Researcher: The target is a DUF2622 domain-containing protein from Enterobacterales, or possibly one domain of it: MARSTFTVRVQLHEADWAQYEKLHAKMEESGYARQVTAESGTTYFLPDGEFSIRSSRQEGEIADEVITIANGVKDNACAVVTKSAGRAIRGLRKA

The starting nanobody, numbered sequentially along its chain, is: QVQLVESGGGSVQAGGSLRLSCAASGQLSSSYSMGWFRQAPGKEREGVAALSRYYGKTYYADSVKGRFTVSLDNAKNTVYLQMNSLKPEDTALYYCAAGFFSSSGKWDPSLVDYWGQGTQVTVSA

Predicted structure:
Amino acid sequence: MARSTFTVRVQLHEADWAQYEKLHAKMEESGYARQVTAESGTTYFLPDGEFSIRSSRQEGEIADEVITIANGVKDNACAVVTKSAGRAIRGLRKA
Amino acid sequence: QVQLVESGGGSVQAGGSLRLSCAASGQLSSSYSMGWFRQAPGKEREGVAALSRYYGKTYYADSVKGRFTVSLDNAKNTVYLQMNSLKPEDTALYYCAAGFFSSSGKWDPSLVDYWGQGTQVTVSA
């Protein structure tokens, strides 16, 4: 089965830095990366609430998992899951 | 299956120094904050010092500010506590912990997911 790269955006409503820290840890425990590696070999942190995963699952399956994790951190989260054809980054903090 | 293993405890005279280490084994997410709690006989477990890797936030109990320094080796998933100018009141069982800060920035035992077994620190007058 083919694996695709997905970009995941989670927003926690009225959350602070500590709640985003918890989100990041819980998402990473489920296999979602907070970092991406550019073609140059440099690794960068994604923005808060953004993640990358390679998976053979469909977007909807990933979204169901993601929203469950995010709601466990703070109620009324939202998420967008995009199957990426490519990605460009600018201005990210080096990891 | 994450395990936290402390080392470096022991006995020292007042004014002395100790350095505690805690290595995380298993798959601990690098987004966890790590730090230290302590519990003296007959007292509640209290936060001592902690550090958030990504956000650079630190916590120190008022009683240890200026004397204790928390640091972290990200490559080894190892947190350290440098304890200088030790006082008899620092005598306690010291626990390594992995968890999260509260929204108000406190290092609270209720937000800890993983505890070490503890290492004894004894400071004699």
């Amino acid at each position: 089965m083919a694996r695709s790269t997905f970009t995941v955006r989670v927003q926690l409503h009225e959350a602070d830095w500590a709640q985003y820290e918890k989100l990041h840890a819980k998402m990473e425990e489920s296999g979602y990366a907070r970092q991406v590696t550019a073609e140059s070999g440099t690794t960068y942190f994604l923005p808060d609430g953004e993640f990358s995963i390679r998976s053979s699952r469909q977007e909807g399956e990933i979204a169901d998992e993601v929203i469950t994790i995010a709601n466990g951190v703070k109620d009324n989260a939202c998420a967008v899951v995009t199957k990426s054809a490519g990605r460009a980054i600018r201005g990210l903090r080096k990891a | 299956q994450v395990q936290l293993v402390e080392s470096g405890g022991g006995s020292v005279q007042a004014g002395g120094s100790l350095r505690l280490s805690c290595a995380a084994s298993g798959q601990l997410s690098s987004s966890y904050s790590m730090g230290w709690f302590r519990q003296a006989p007959g007292k509640e477990r209290e936060g001592v010092a902690a550090l958030s890797r990504y956000y650079g936030k630190t916590y120190y109990a008022d009683s240890v500010k200026g004397r204790f320094t928390v640091s972290l080796d990200n490559a080894k998933n190892t947190v350290y506590l440098q304890m200088n100018s030790l006082k008899p009141e620092d005598t306690a069982l010291y626990y390594c912990a992995a968890g999260f800060f509260s929204s108000s920035g406190k290092w609270d035992p209720s937000l800890v997911d993983y505890w070490g077994q503890g290492t004894q620190v004894t400071v004699s007058a």

Modeller: Every structure and effect on binding here is a computed estimate, not a measurement.

Researcher: The first variant combines Ser33Leu and Tyr55Leu. The binder's Ser33, in CDR1, hydrogen-bonds to the target's Glu21. Its Tyr55, in CDR2, lies against the target's Trp17, Glu21 and Asp48, hydrogen-bonding to the last. Would this be a step backward?

Modeller: Yes, predicted binding worsens sharply, and no reliable complex emerges. Leucine's side chain can make neither hydrogen bond, but either mutation could be responsible.

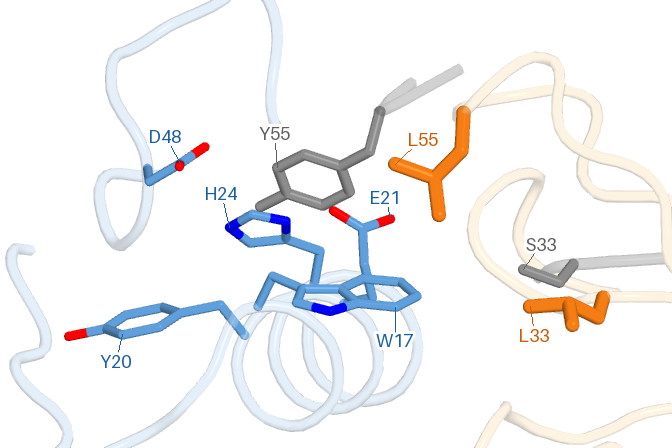
Ser33Leu and Tyr55Leu near the target's Trp17, Glu21 and Asp48, with old side chains gray, new ones orange and target residues blue. Here and below, any dashes link polar atoms that lie close in one sampled model; a bond that most other predictions lack is treated as absent in the text.

Researcher: In CDR3, Ser102 just grazes the target's Ala18. Would switching to Ser102Leu improve our hit?

Modeller: No, it's a large predicted setback, with the binder's placement uncertain. So faint a contact doesn't explain that; perhaps the loop needs a small or polar residue here.

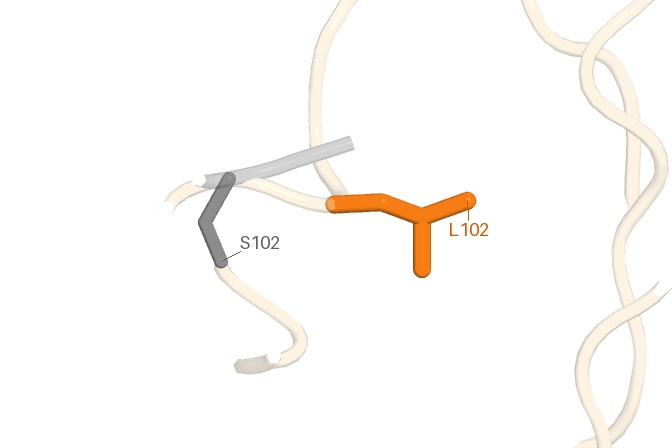
Ser102Leu, laid onto the earlier design's pose.

Researcher: Tyr54, in CDR2, rests against the target's Phe45 and Arg93, with a backbone hydrogen bond to Arg93. Is Tyr54Met a stronger binder than the starting design?

Modeller: No, it's predicted to be much weaker, without a dependable pose. Flexible methionine may be a poor substitute for a flat ring beside Phe45.

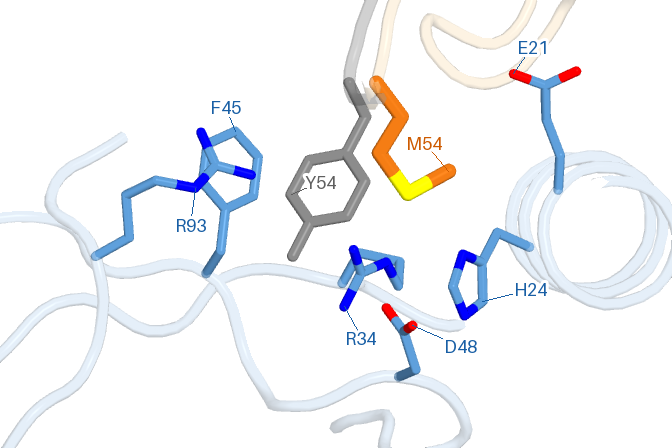
Tyr54Met near the target's Phe45 and Arg93.

Researcher: Take Ser31Ala, Ser52Ala and Phe100Met together. In CDR1, Ser31 touches the target's His24 and Ala25 and hydrogen-bonds to Glu28. In CDR2, Ser52 hydrogen-bonds to Glu21. In CDR3, Phe100 covers the target's helix at Glu21, Lys22, Ala25 and Lys26. Do we lose ground?

Modeller: Yes, a great deal in the prediction, which finds no convincing fit. Two hydroxyls and an aromatic ring disappear at once, so their effects can't be separated.

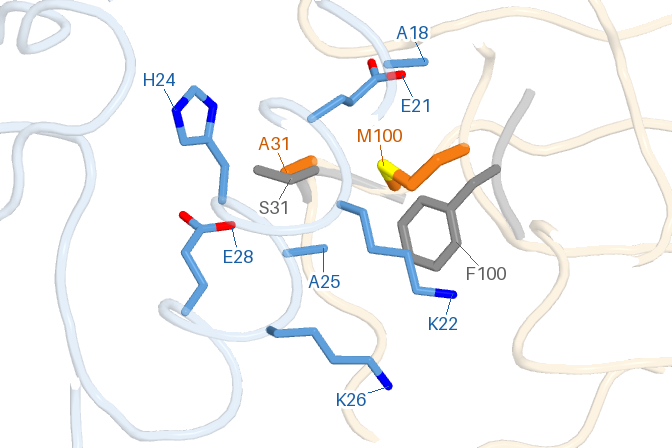
Ser31Ala and Phe100Met near the target's Glu21, Ala25, Lys26 and Glu28.

Researcher: What about Ser31His with Lys57Val? Ser31 has that bond to Glu28, and Lys57, in CDR2, leans against the target's Trp17. Would adopting the pair help?

Modeller: Yes, it's a predicted improvement and becomes the best design so far. His31 hydrogen-bonds to the target's Glu21 and touches His24 and Ala25, while Val57 keeps the Trp17 contact. The binder's Tyr54 also reaches Glu21. Three other hydrogen bonds go: Ser33 to Glu21, Tyr54's backbone to Arg93, and Tyr55 to Asp48. Histidine's ring can both donate to a carboxylate and lie along a helix, and valine suits tryptophan's nonpolar face, so either might help.

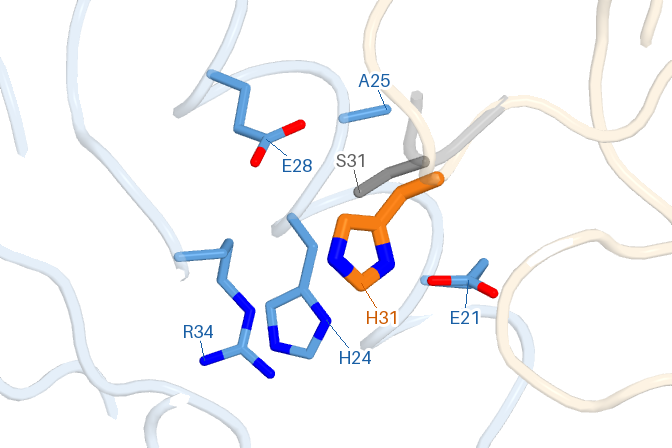
Ser31His near the target's Glu21, His24, Ala25 and Glu28.

Researcher: Phe101, in CDR3, also meets the target's Trp17. Does adding Phe101Leu give a stronger binder?

Modeller: Yes, stronger by prediction, so it's carried forward. Leu101 only brushes Trp17 and Ala18, but the binder's Ser103 now nestles against Asp16 and Trp17. The smaller side chain may let the loop settle closer.

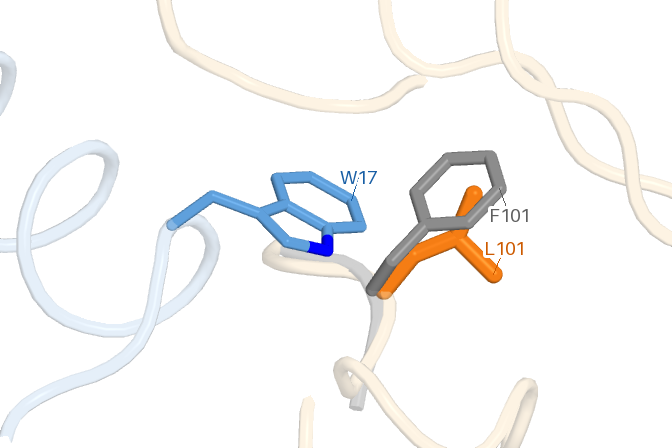
Phe101Leu beside the target's Trp17.

Researcher: Tyr32, in CDR1, sits against the target's Ala25 and hydrogen-bonds to Lys26 and Glu29. Would Tyr32Phe set us back?

Modeller: Yes, modelled binding falls steeply and the pose becomes unreliable. Only the hydroxyl is removed, which suggests that its hydrogen bonding matters.

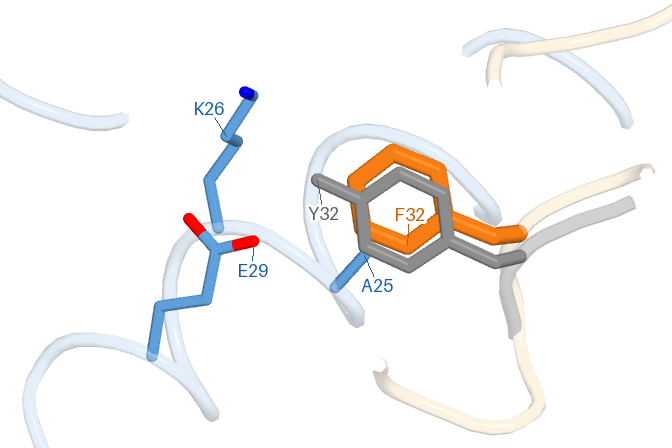
Tyr32Phe near the target's Ala25, Lys26 and Glu29.

Researcher: Consider His31Ser, Phe100Tyr and Ser103Ala. His31 bonds to the target's Glu21, Phe100 covers Glu21, Lys22 and Ala25, and Ser103 hydrogen-bonds to Asp16 while touching Trp17. Would this trio improve on the best design so far?

Modeller: No, it's a major predicted setback, with no trustworthy complex. Two hydrogen-bonding side chains are replaced and the ring at 100 gains a hydroxyl; any of these could hurt.

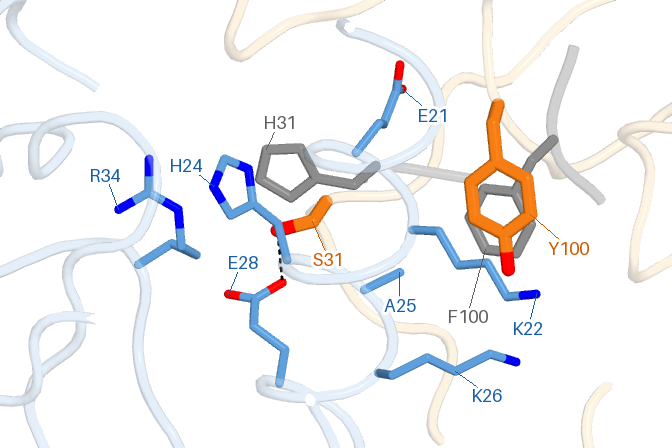
His31Ser and Phe100Tyr near the target's Glu21, Lys22, His24 and Ala25.

Researcher: Is His31Ser alone, changing the residue that meets Glu21, His24 and Ala25, a stronger binder?

Modeller: No, it's expected to be far weaker, and can't be placed reliably. Serine served in the starting design, but the remodelled interface seems to depend on histidine's reach to Glu21. This mutation could account for the trio's result, leaving Phe100Tyr and Ser103Ala unjudged.

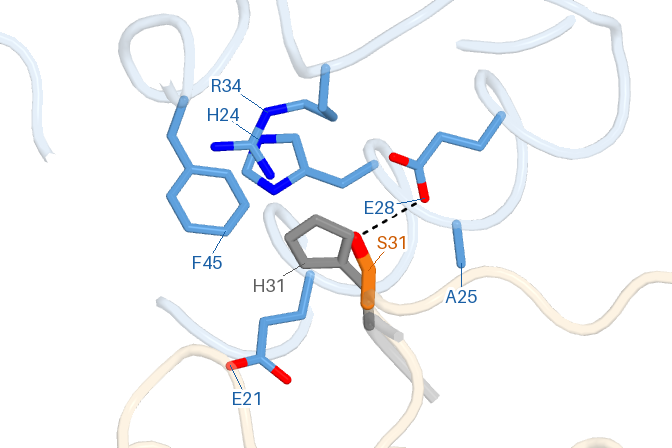
His31Ser near the target's Glu21, His24 and Ala25.

Researcher: Now take Tyr54His, Phe100Leu and Tyr114Trp. Tyr54 currently touches the target's Glu21, Phe45 and Arg93, with a hydrogen bond to Arg93. Phe100 lies along the helix, and Tyr114, in CDR3, hydrogen-bonds to Glu29. Is this a step backward?

Modeller: Yes, a long one in the prediction, with no clear binding position. Two side chains shrink and tryptophan lacks tyrosine's hydroxyl, but this variant can't apportion the loss.

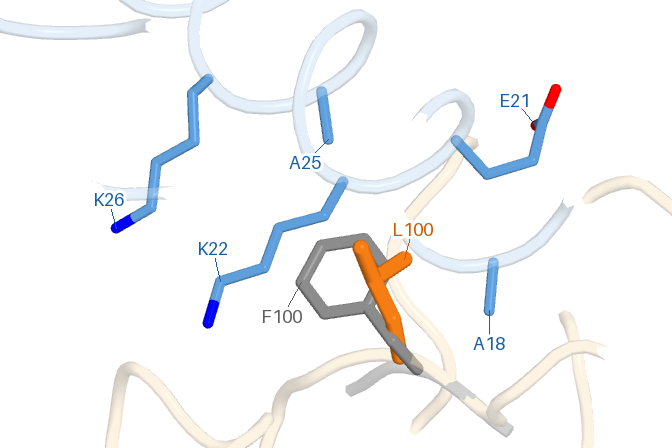
Phe100Leu near the target's Glu21, Lys22 and Ala25.

Researcher: Would Phe100Leu by itself, where the ring meets Glu21, Lys22 and Ala25, improve our hit?

Modeller: No, it's a severe predicted setback, and the pose is again doubtful. Being nonpolar apparently isn't enough; leucine probably can't cover the helix as a broad ring does. The effects of Tyr54His and Tyr114Trp remain unknown.

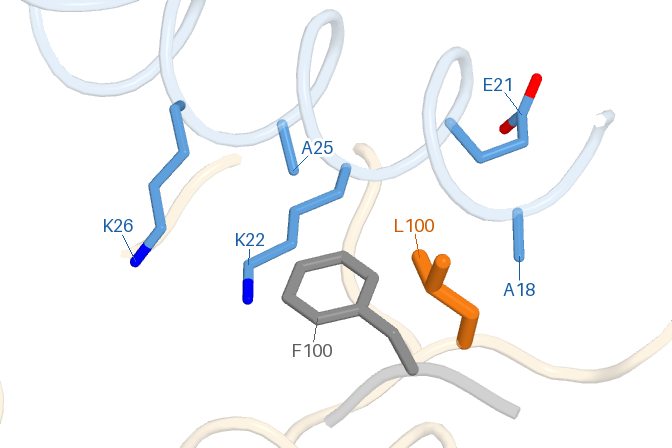
Phe100Leu alone, near the target's Ala18, Glu21, Lys22, Ala25 and Lys26.

Researcher: Tyr32 touches the target's Ala25 and bonds to Lys26 and Glu29. Does Tyr32Leu bind more strongly than the best design so far?

Modeller: No, far more weakly in the model. The binder takes a different pose, in which Leu32 has no lasting contact with the target. Like phenylalanine, leucine lacks the hydroxyl that seems to anchor this loop.

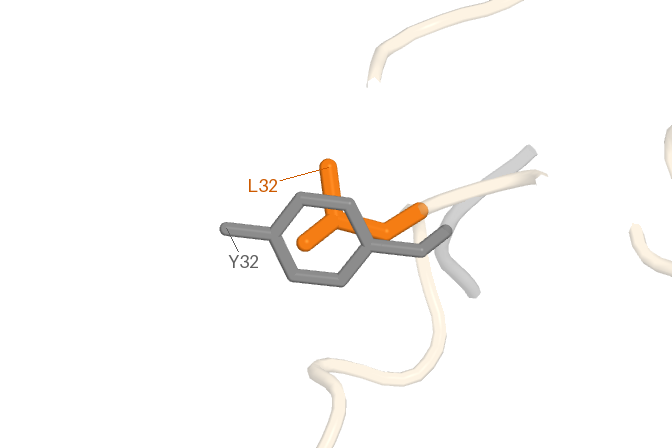
Tyr32Leu, with the two designs superimposed.

Researcher: Another variant has Met34Leu, Ser52Ala and Tyr55Pro. Met34, in CDR1, makes no consistent target contact, Ser52 now only skims the target's Trp17, and Tyr55 touches Trp17 and Glu21. Would binding suffer?

Modeller: No, it's a predicted step forward, and all three are kept. Ala52 and Pro55 both sit against Trp17, while Leu34 still has no regular contact. The binder's Tyr54 lets go of Arg93 altogether. Compact nonpolar side chains plausibly fit well around the tryptophan, though no single mutation can take the credit. Ser52 and Tyr55 had already lost their original hydrogen bonds, which may make them easier to replace now.

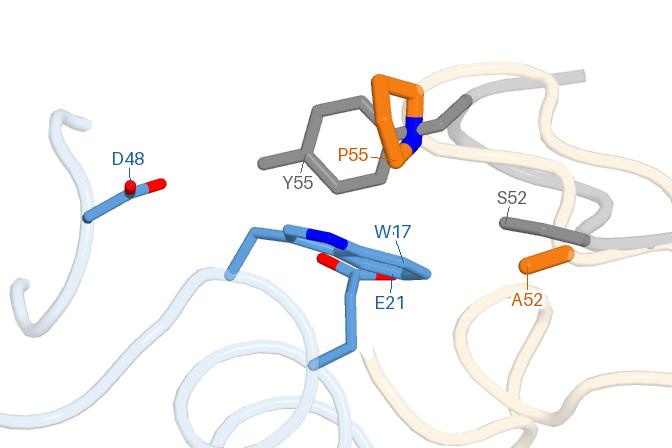
Ser52Ala and Tyr55Pro near the target's Trp17, Glu21 and Asp48.

Researcher: In this design Phe100 spans the target's Glu21, Lys22, Ala25 and Lys26. Would moving to Phe100Lys be an improvement?

Modeller: No, it's a heavy predicted setback, with no credible pose. Losing the ring probably hurts, and a positive charge near two target lysines may add to that.

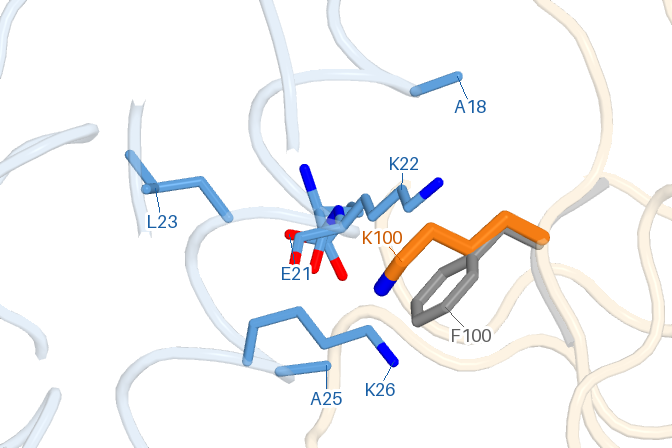
Phe100Lys, laid onto the earlier design's pose near the target's Glu21, Lys22 and Lys26.

Researcher: Suppose we pair His31Ile with Leu101Phe. His31 bonds to the target's Glu21, and Leu101 lightly touches Trp17 and Ala18. Is that a stronger binder?

Modeller: No, it's computed to be much weaker, and its placement is unclear. Isoleucine can't supply histidine's hydrogen bond, and phenylalanine reverses an earlier gain, so both may contribute.

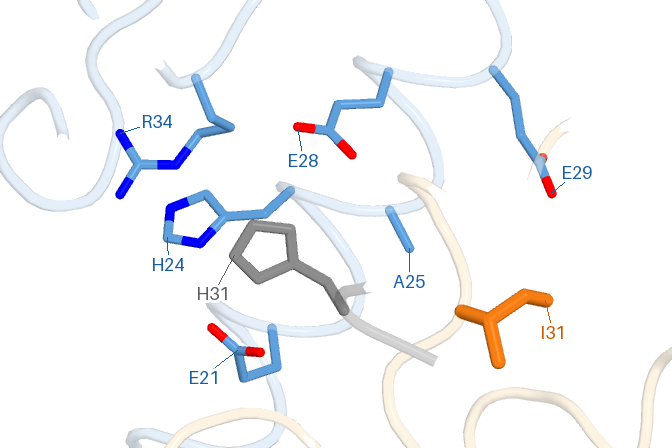
His31Ile, laid onto the earlier design's pose near the target's Glu21, His24 and Ala25.

Researcher: Phe100Glu puts a negative charge where the ring meets the target's Glu21, Lys22, Ala25 and Lys26. Would that be a step backward?

Modeller: Yes, predicted binding drops sharply, leaving no reliable arrangement. With both charges faring badly, the missing ring is the likelier common cause.

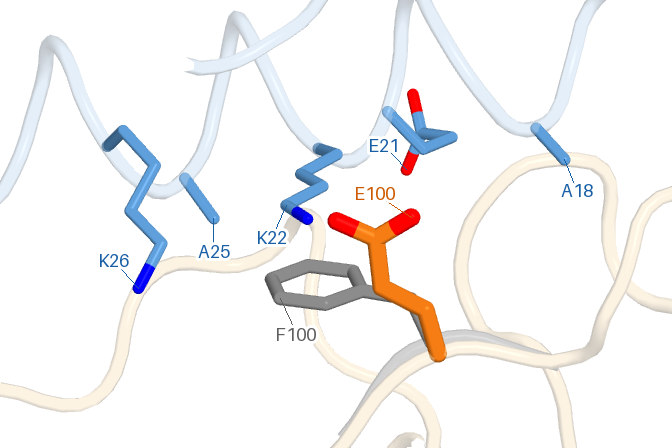
Phe100Glu, laid onto the earlier design's pose near the target's Glu21, Lys22 and Lys26.

Researcher: Leu111, in CDR3, has no persistent contact with the target. Would Leu111Asp improve our hit?

Modeller: Yes, it's a predicted improvement and becomes the best design so far. Asp111 makes no lasting contact either, and the binder loses both Tyr32's bond to Lys26 and Phe100's contact with Glu21. The contacts don't explain the gain; an effect on loop shape or overall charge is possible.

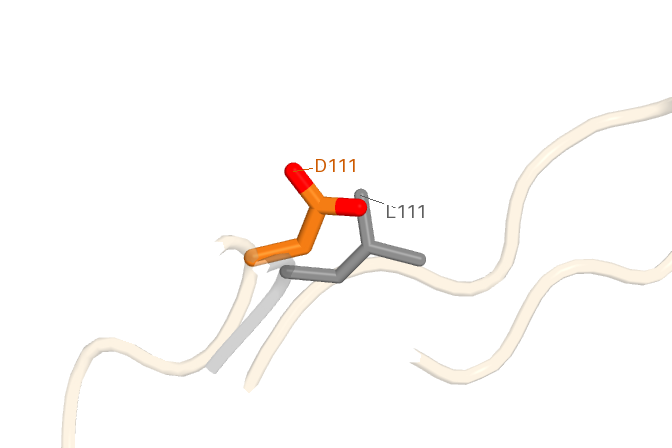
Leu111Asp, with no target residue close enough to draw.

Researcher: Phe100 now covers the target's Lys22, Ala25 and Lys26. Is Phe100Met on its own a stronger binder?

Modeller: No, it's predicted to be far weaker. Met100 touches Glu21 and Lys22 but not Ala25 or Lys26, although the binder's Tyr32 regains its bond to Lys26. A narrow chain apparently leaves bare the stretch of helix that the ring covers.

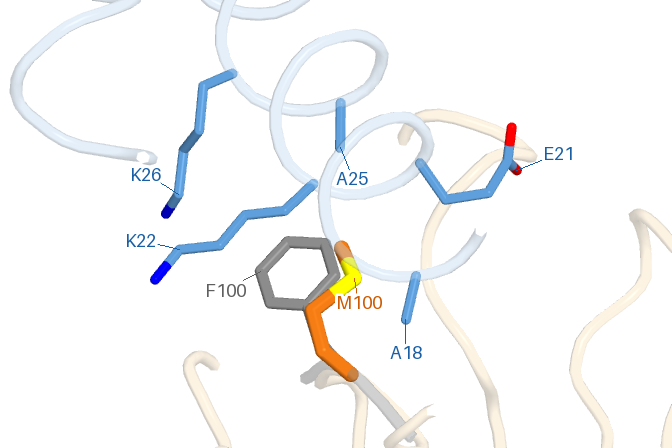
Phe100Met near the target's Glu21, Lys22, Ala25 and Lys26.

Researcher: Consider Ser29Arg, Tyr32Ile and Phe100Thr. Ser29, in CDR1, touches the target's Ala25 and hydrogen-bonds to Glu28. Tyr32 touches Ala25 and bonds to Glu29, and Phe100 covers Lys22, Ala25 and Lys26. Would these cost us ground?

Modeller: Yes, a lot by prediction, and no dependable complex forms. Removing both rings fits the earlier losses at those positions, so little can be said about Arg29.

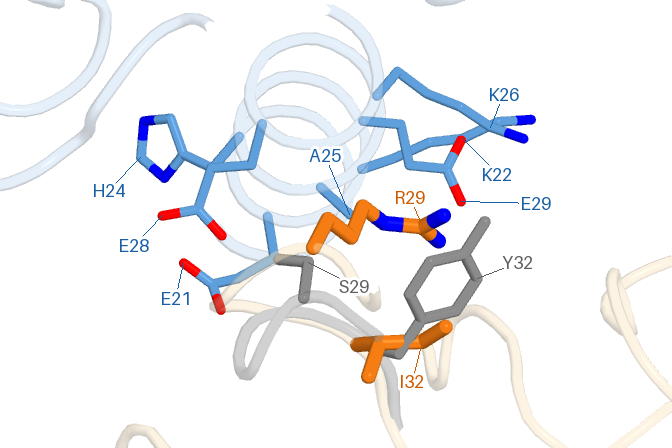
Ser29Arg and Tyr32Ile, laid onto the earlier design's pose near the target's Ala25, Glu28 and Glu29.

Researcher: Which design is best overall?

Modeller: The one carrying Ser31His, Met34Leu, Ser52Ala, Tyr55Pro, Lys57Val, Phe101Leu and Leu111Asp. It's predicted to bind far better than the starting design, with a confidently modelled interface. Its sequence is: QVQLVESGGGSVQAGGSLRLSCAASGQLSSHYSLGWFRQAPGKEREGVAALARYPGVTYYADSVKGRFTVSLDNAKNTVYLQMNSLKPEDTALYYCAAGFLSSSGKWDPSDVDYWGQGTQVTVSA

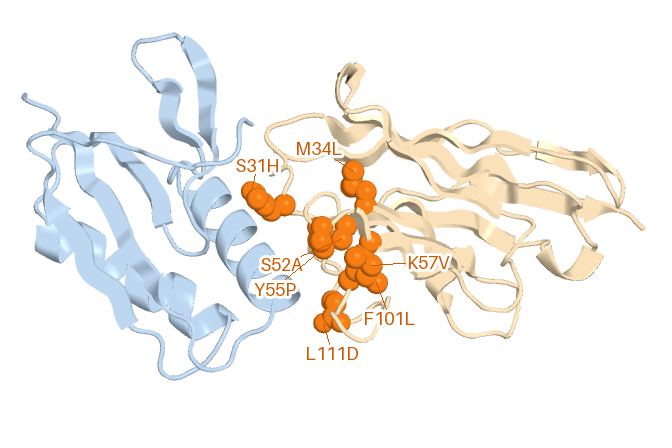
The final complex, with the target pale blue, the binder pale orange and side chains that differ from the start as orange spheres.

Researcher: What does this target want from a binder?

Modeller: The predictions favor rings and well-placed hydrogen bonds along the target's helix from Glu21 to Glu29. The binder's His31 bonds to Glu21, Tyr32 offers its hydroxyl to Glu29, and Phe100 covers Lys22, Ala25 and Lys26. Around them, Ser29 bonds to Glu28, Tyr114 bonds to Glu29 and Asp113 forms a salt bridge with Lys26, though none of those three is tested alone.

At the target's Trp17, they favor compact nonpolar residues, with Ala52, Pro55 and Val57 as a group. Nearby, leucine is preferred to phenylalanine at binder position 101, and Ser103 bonds to the target's Asp16. The binder's Tyr54 supplies a ring beside Phe45, and Asp111 is favored for reasons that remain unclear.

They argue against replacing the binder's Phe100 with an aliphatic or charged residue, removing Tyr32's hydroxyl, returning His31 to serine, or putting methionine at 54 or leucine at 102. Extra hydrogen bonds aren't a goal in themselves, since several disappear as predicted binding improves.